Student: The target is a CBS domain-containing protein from Reichenbachiella sp., with this sequence: MNLNTRISEIMEQDLITVDISDSLKEVMAIFNEIKIRHIPVLTGSSLIGMISHTDVLKVDEVNKIIINKVSVANRNIPEIELRKVMAQNPVTIEQDKTILDAAEVFAKNQFHALPVTSEGDLVGIITTTDIMKFIIGQTLI

The starting minibinder is: SDDEARERLALLSPEKKKAILDKLFELYDQYREARERLRESGSGSEEERERIERKLDALEMLISLMYAQLAADQ

Modelled complex:
Amino acid sequence: MNLNTRISEIMEQDLITVDISDSLKEVMAIFNEIKIRHIPVLTGSSLIGMISHTDVLKVDEVNKIIINKVSVANRNIPEIELRKVMAQNPVTIEQDKTILDAAEVFAKNQFHALPVTSEGDLVGIITTTDIMKFIIGQTLI
Amino acid sequence: SDDEARERLALLSPEKKKAILDKLFELYDQYREARERLRESGSGSEEERERIERKLDALEMLISLMYAQLAADQ
Repeated sequence: MNLNTRISEIMEQDLITVDISDSLKEVMAIFNEIKIRHIPVLTGSSLIGMISHTDVLKVDEVNKIIINKVSVANRNIPEIELRKVMAQNPVTIEQDKTILDAAEVFAKNQFHALPVTSEGDLVGIITTTDIMKFIIGQTLI
Repeated sequence: SDDEARERLALLSPEKKKAILDKLFELYDQYREARERLRESGSGSEEERERIERKLDALEMLISLMYAQLAADQ
């Protein structure tokens, strides 16, 4: 296996992103329809956050508890802003770095997904699962 | 997707699981030997030693992640 392979060779490039002004409901719909676990959050073209399926599920569970306790007709539970759910100002990695470089970042941190940049622009996502998939593919010819 | 990769890992035979771990351990041993050479020679900058330690930490994380996924079938 060659862990000096460039991140750009294995990263997910077909990105699904949301804007900071999008609703949590829209984000939940994306997670329910598409088999992804992390969505970059942008303002304009600028990356400002990462939101995970797990984070959204935790918020949805709390909302269901609140709704059950309030039990009032026609009352909307306050919409939760993406800024309050997302991991703000995520650590990023440049696409010309290696898989081993990405593993070094993951080893120091609790997150499992990294936005990938090229000259400051978001161009992809790499996850610990992408690295595992690569290692498996390199081993099982 | 992440879910697909996890499912594929669960279907691997014990021999294939072992082969993946063996290759990761081989690479880990290469870096461990490089670290020992720097220690024995007394040469090498602090930066060089730190780079090797970071690579060992990364490989330990990959081995642990892969082992946990592959051992979860028990």

Tutor: All structures and effects on binding here are computed estimates, not measurements.

Student: The first variant swaps the binder's L to I at position 9 and K to M at position 55. L9, in helix 1, touches target I136; K55, in helix 3, touches target L100 and forms a salt bridge with E104. How would you characterise the predicted impact on the bound state?

Tutor: It is strongly destabilised, with no reliable placement of the binder. Methionine cannot form that salt bridge, and isoleucine branches closer to the backbone, so either swap could contribute.

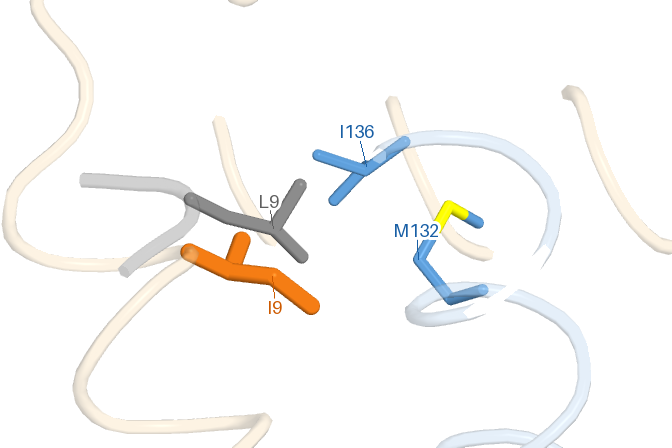
L to I at position 9 near target M132 and I136, with the old side chain gray, the new one orange and target residues blue. Dashes in these pictures mark polar contacts in a single prediction; some don't hold up in repeat predictions, and the text doesn't count them.

Student: Next come D to S at position 2 and L to K at position 65. D2 rests against target R37, and L65 against target T128 and M132. True or false: predicted binding changes very little.

Tutor: False; it deteriorates sharply, leaving no dependable pose. Lysine may bring an unwelcome charge to a largely nonpolar contact, while serine removes a negative charge beside the target's arginine.

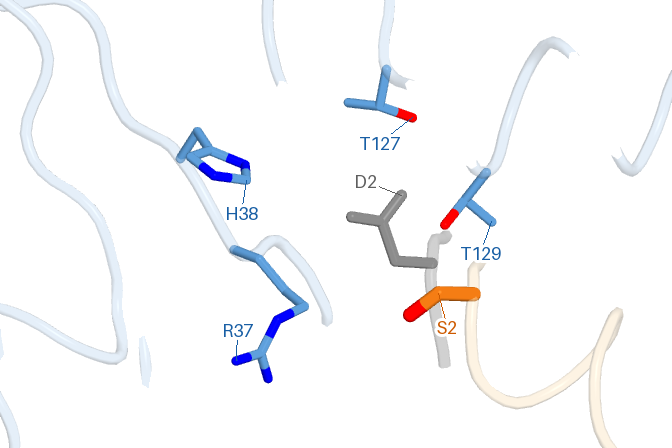
D to S at position 2, with target R37, H38, T127 and T129.

Student: Is predicted binding gained or reduced with M to W at position 61 and M to L at position 66? M61 contacts target A103, F106 and A107; M66 contacts target M132 and I135.

Tutor: Greatly reduced, and the docking becomes uncertain. Both replacements are hydrophobic, so shape is the likelier problem: rigid tryptophan may not fit where flexible methionine does.

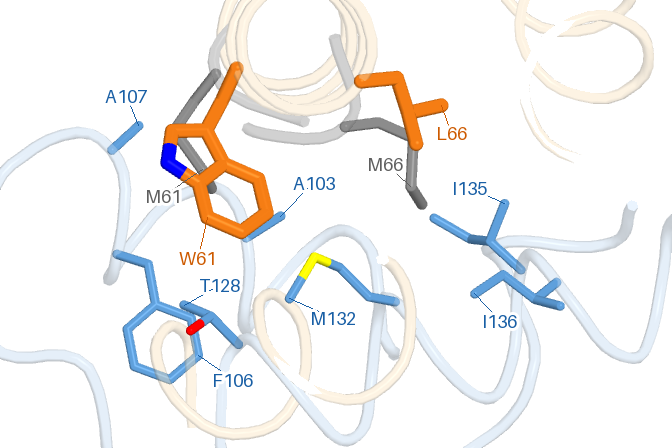
M to W at position 61 and M to L at position 66, overlaid on the working design's pose near target F106, A107, M132 and I135.

Student: Now R to K at position 54 and L to N at position 59. R54 pairs with target E104 and lies against the like-charged K108; L59 touches target L100. True or false: the binder is no longer expected to bind as well.

Tutor: True, it is expected to bind far less well, with no trustworthy pose. Asparagine gives up a hydrophobic contact, and lysine may not reproduce arginine's reach and hydrogen bonding.

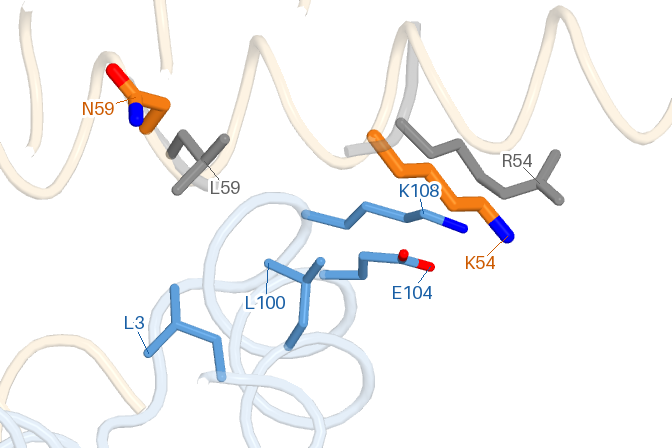
R to K at position 54 and L to N at position 59, overlaid on the working design's pose near target L100, E104 and K108.

Student: Take S to N at position 64 and Q to E at position 69, both in helix 3. S64 has no consistent target contact, and Q69 only grazes target M132. True or false: these would favor binding.

Tutor: True, predicted binding improves, and this becomes the working design. Neither new residue holds a steady contact. Elsewhere, binder A5 gains target K133 and binder I20 gains target L140, but the contacts do not explain how the swaps help.

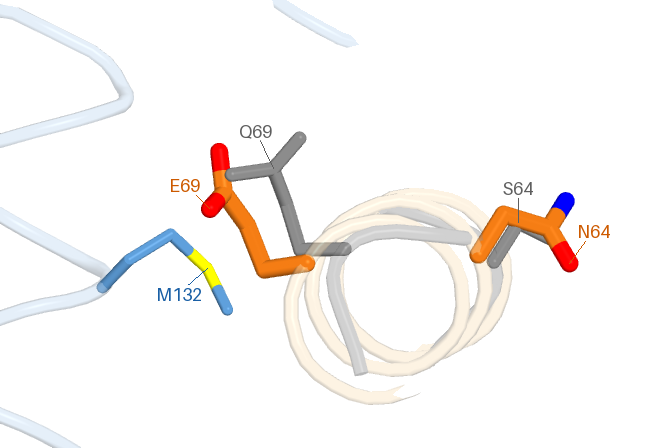
Q to E at position 69 and S to N at position 64, with target M132.

Student: What is the modelled impact on the bound state of R to K at position 54 with M to A at position 61? R54 pairs with target E104, and M61 covers target A103, F106 and A107.

Tutor: It is severely destabilised, with no convincing placement. Alanine probably leaves that hydrophobic patch uncovered. Lysine at 54 is suspect again, though it again comes with another swap.

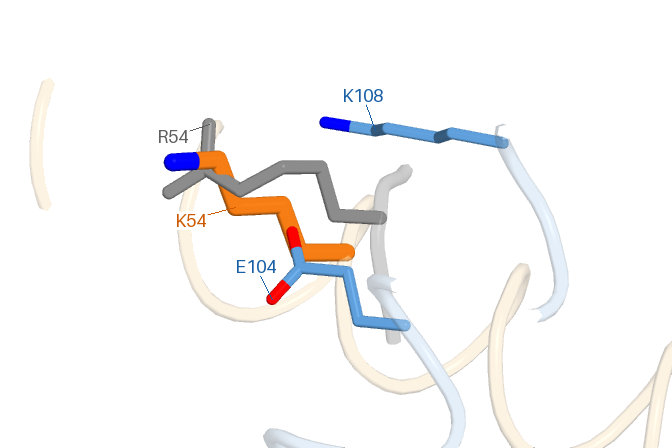
R to K at position 54, with target E104 and K108.

Student: Consider E to A at position 15 and K to R at position 55. E15, in helix 2, has no regular target contact; K55 meets target L100 and E104. True or false: computed binding changes very little.

Tutor: True, so the working design stays. R55 keeps both contacts and adds a salt bridge to target D101, while binder I20 loses target L140. Either long, positive side chain seems to suit this acidic spot.

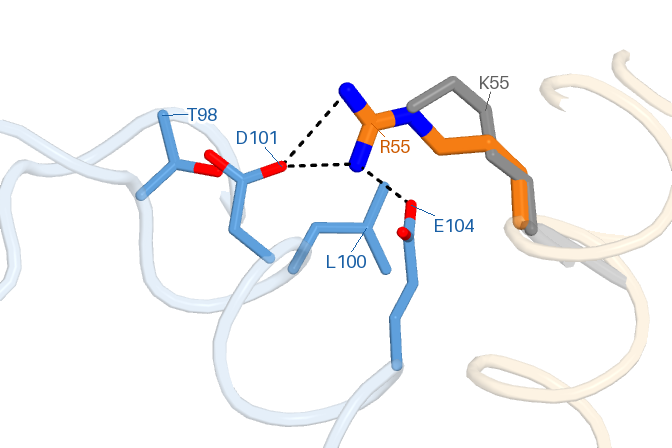
K to R at position 55, with target L100, D101 and E104.

Student: Do D to L at position 2 and M to R at position 66 raise or lower predicted binding? D2 now just brushes target T129, and M66 lies against target M132, I135 and I136.

Tutor: They lower it greatly, and no reliable pose emerges. Arginine's charge probably suits those nonpolar neighbours poorly, although losing D2 may matter too.

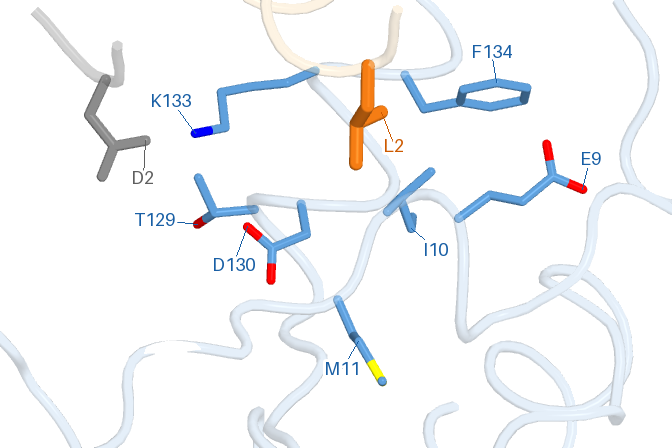
D to L at position 2, overlaid on the working design's pose near target T129, D130 and K133.

Student: Next are S to R at position 1 and L to F at position 62. S1 grazes target K133, and L62 contacts target A103 and I135. True or false: predicted binding falls below the working design's.

Tutor: False; it is about as good, and neither swap is kept. R1 forms a salt bridge with target E12 and a backbone hydrogen bond with target K35. F62 additionally reaches target M1, L3, I99 and I131. However, binder K23 and L27 lose target M1 and L3, so the ring may largely take over existing packing.

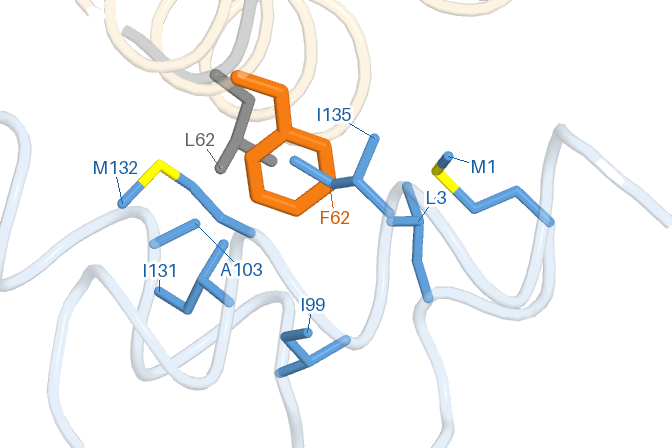
L to F at position 62, with target M1, L3, I99, A103, I131 and I135.

Student: In helix 2, take K to R at both positions 16 and 23. K16 touches target L140, and K23 target M1. True or false: these would favor binding.

Tutor: False; predicted binding is essentially unaffected, and the lysines stay. R23 still meets target M1, while R16 only skims target T139, L140 and I141. Keeping similar length and charge may be enough here.

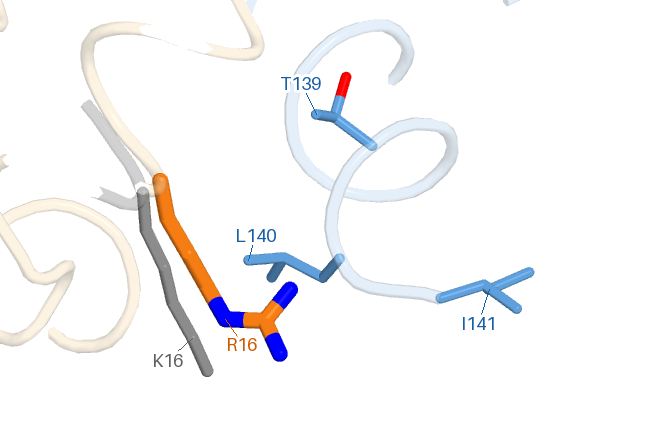
K to R at position 16, with target T139, L140 and I141.

Student: How does the predicted bound state respond to L to I at position 62 and M to I at position 66? L62 touches target A103 and I135; M66 touches target M132, I135 and I136.

Tutor: It is practically unaltered, and the working design stands. I62 keeps both partners, while I66 retains only target M132. These positions appear to accept some variety in hydrophobic shape, which casts more suspicion on the earlier tryptophan at 61.

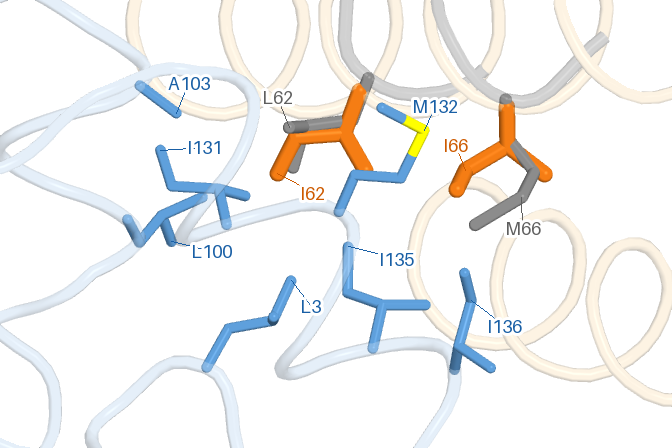
L to I at position 62 and M to I at position 66, with target A103, M132, I135 and I136.

Student: Now I to M at position 20 and L to P at position 24. I20 rests on target T139 and L140, and L24 on target M1. True or false: modelled binding hardly changes.

Tutor: False; it deteriorates badly, with no credible docking. Proline lacks the backbone hydrogen a helix needs and probably disrupts helix 2, obscuring any effect of the methionine.

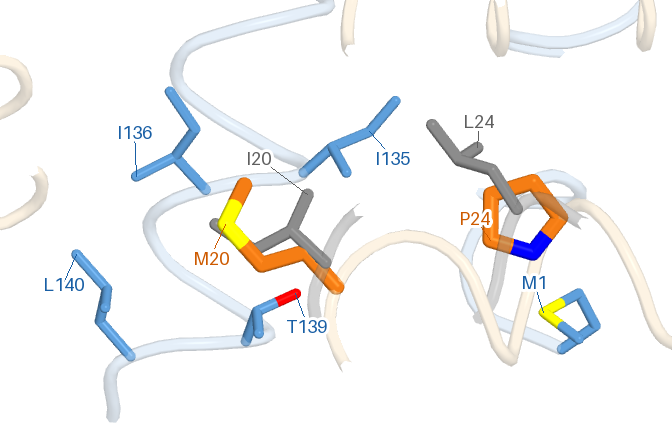
I to M at position 20 and L to P at position 24, with target M1, T139 and L140.

Student: Is predicted binding gained or reduced with L to M at position 9 and L to R at position 12? L9 touches target I136, and L12, in a loop, touches target L140.

Tutor: Reduced. The binder shifts, and neither new residue keeps a steady contact. Binder L11 and K16 now reach target I136, but binder K16 loses target L140. The leucines may help seat the binder against the target's nonpolar end.

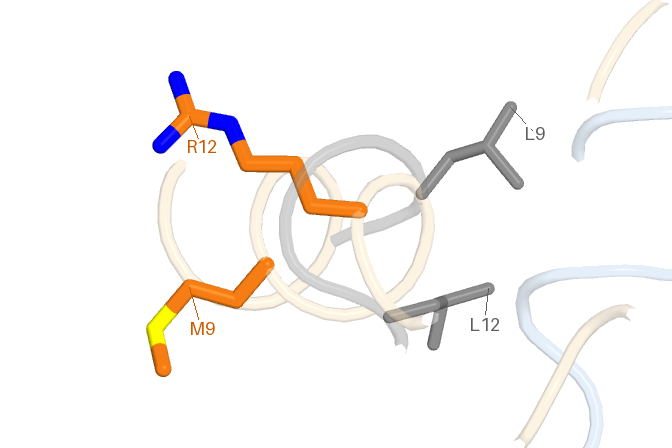
L to M at position 9 and L to R at position 12, with the old binder overlaid on the new pose.

Student: Take R to N at position 54 and K to Y at position 55, whose original residues both form salt bridges with target E104. True or false: the binder is no longer expected to bind as well.

Tutor: True, and by a wide margin, with no dependable pose. Neither replacement is positive, so that glutamate presumably loses both charged partners.

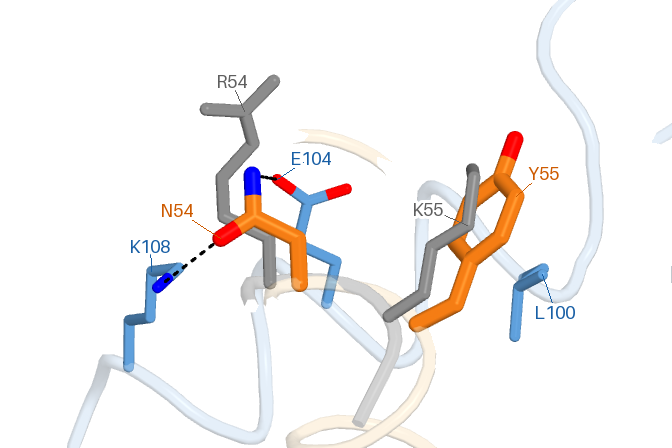
R to N at position 54 and K to Y at position 55, with target L100, E104 and K108.

Student: Next are L to F at position 9 and L to N at position 24, where the leucines touch target I136 and M1 respectively. True or false: these would favor binding.

Tutor: False; they are predicted to disfavor it strongly, leaving the placement uncertain. Phenylalanine may crowd its site, while asparagine is polar and a weaker helix former than leucine.

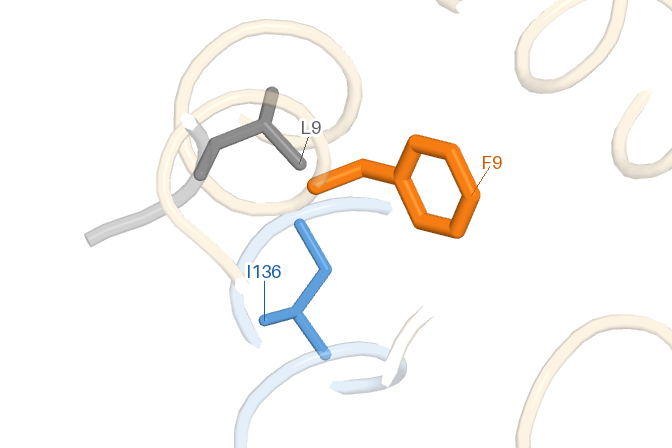
L to F at position 9, overlaid on the working design's pose near target I136.

Student: How would you characterise the predicted impact of I to A at position 20 with K to R at position 55? I20 contacts target T139 and L140; K55 contacts target L100 and E104.

Tutor: The bound state is greatly stabilised, and this becomes the working design. A20 sits against target I136 and T139, and R55 keeps lysine's partners. Binder D3 gains a backbone hydrogen bond with target K35, and binder R6 meets target R37, while binder L9 and L12 lose their earlier contacts. The small alanine may let the binder settle differently. Arginine at 55 made little difference in its earlier pairing, which points toward alanine, but the two could act together.

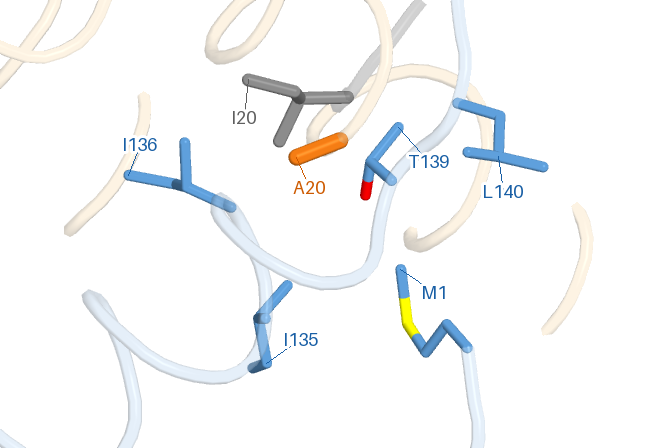
I to A at position 20, with target I136, T139 and L140.

Student: Now E to A at position 15 and L to G at position 65. E15 brushes target I141, and L65 lies against target T128 and M132. True or false: predicted binding changes very little.

Tutor: False; it deteriorates. A15 still brushes target I141, but G65 loses target T128 and only skims M132. Glycine is the likelier cause, since it removes hydrophobic packing and loosens helices.

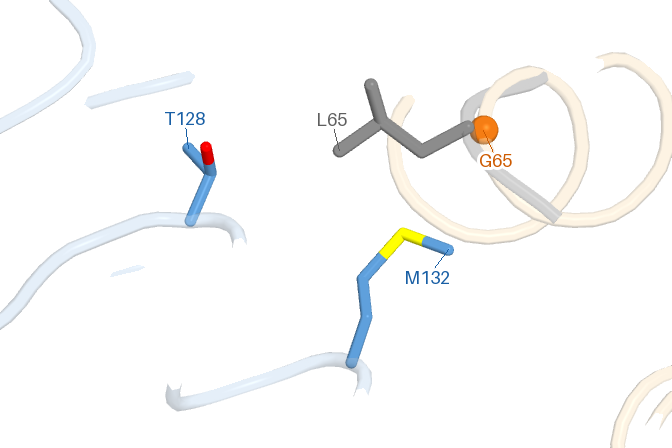
L to G at position 65, with target T128 and M132.

Student: Is computed binding gained or reduced with R to E at position 6 and Y to H at position 31? R6 touches target T129 and the like-charged R37; Y31 grazes target L100.

Tutor: Neither; it is about unchanged, so these are not kept. E6 only lightly touches target R37 and T129, and H31 has no steady contact. Relief of repulsion may be offset by lost packing.

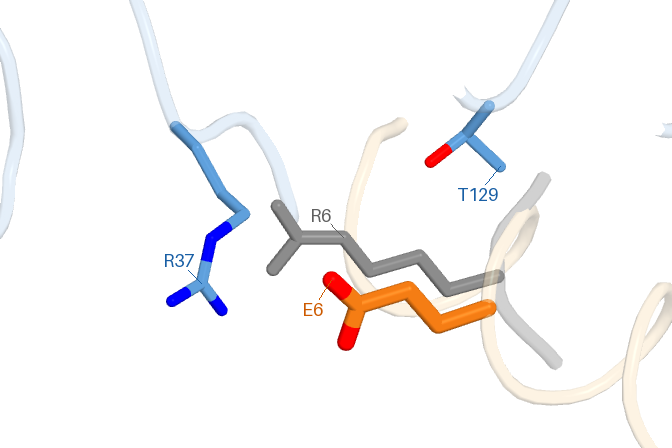
R to E at position 6, with target R37 and T129.

Student: Which design is best overall?

Tutor: The one carrying S to N at position 64, Q to E at position 69, I to A at position 20 and K to R at position 55. It is predicted to bind far better than the start, with a confidently modelled interface: SDDEARERLALLSPEKKKAALDKLFELYDQYREARERLRESGSGSEEERERIERRLDALEMLINLMYAELAADQ

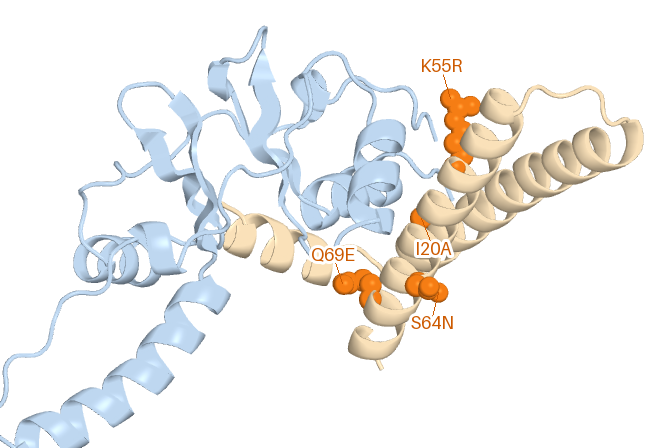
The final complex, with the target pale blue, the binder pale orange and side chains differing from the start as orange spheres.

Student: What does this target want from a binder?

Tutor: The predictions favor hydrophobic residues at binder positions 61, 62, 65 and 66, covering target A103, F106, A107, T128, M132, I135 and I136. Methionine at 61 and leucine at 65 look worth keeping, while 62 and 66 tolerate isoleucine. Target E104 appears to want positive partners: arginine at 54, and arginine or lysine at 55.

They also favor a small alanine at binder position 20 beside target I136 and T139, at least alongside binder R55. Leucines at 9, 12 and 24 meet target M132, I136 and M1 respectively, and binder D2 and D3 form backbone hydrogen bonds with target K35.

Since swaps come in pairs, individual effects remain inferences. The predictions argue against charges on the hydrophobic face, very large or tiny residues at 61, proline or glycine at helical contact positions, and leaving target E104 unpaired.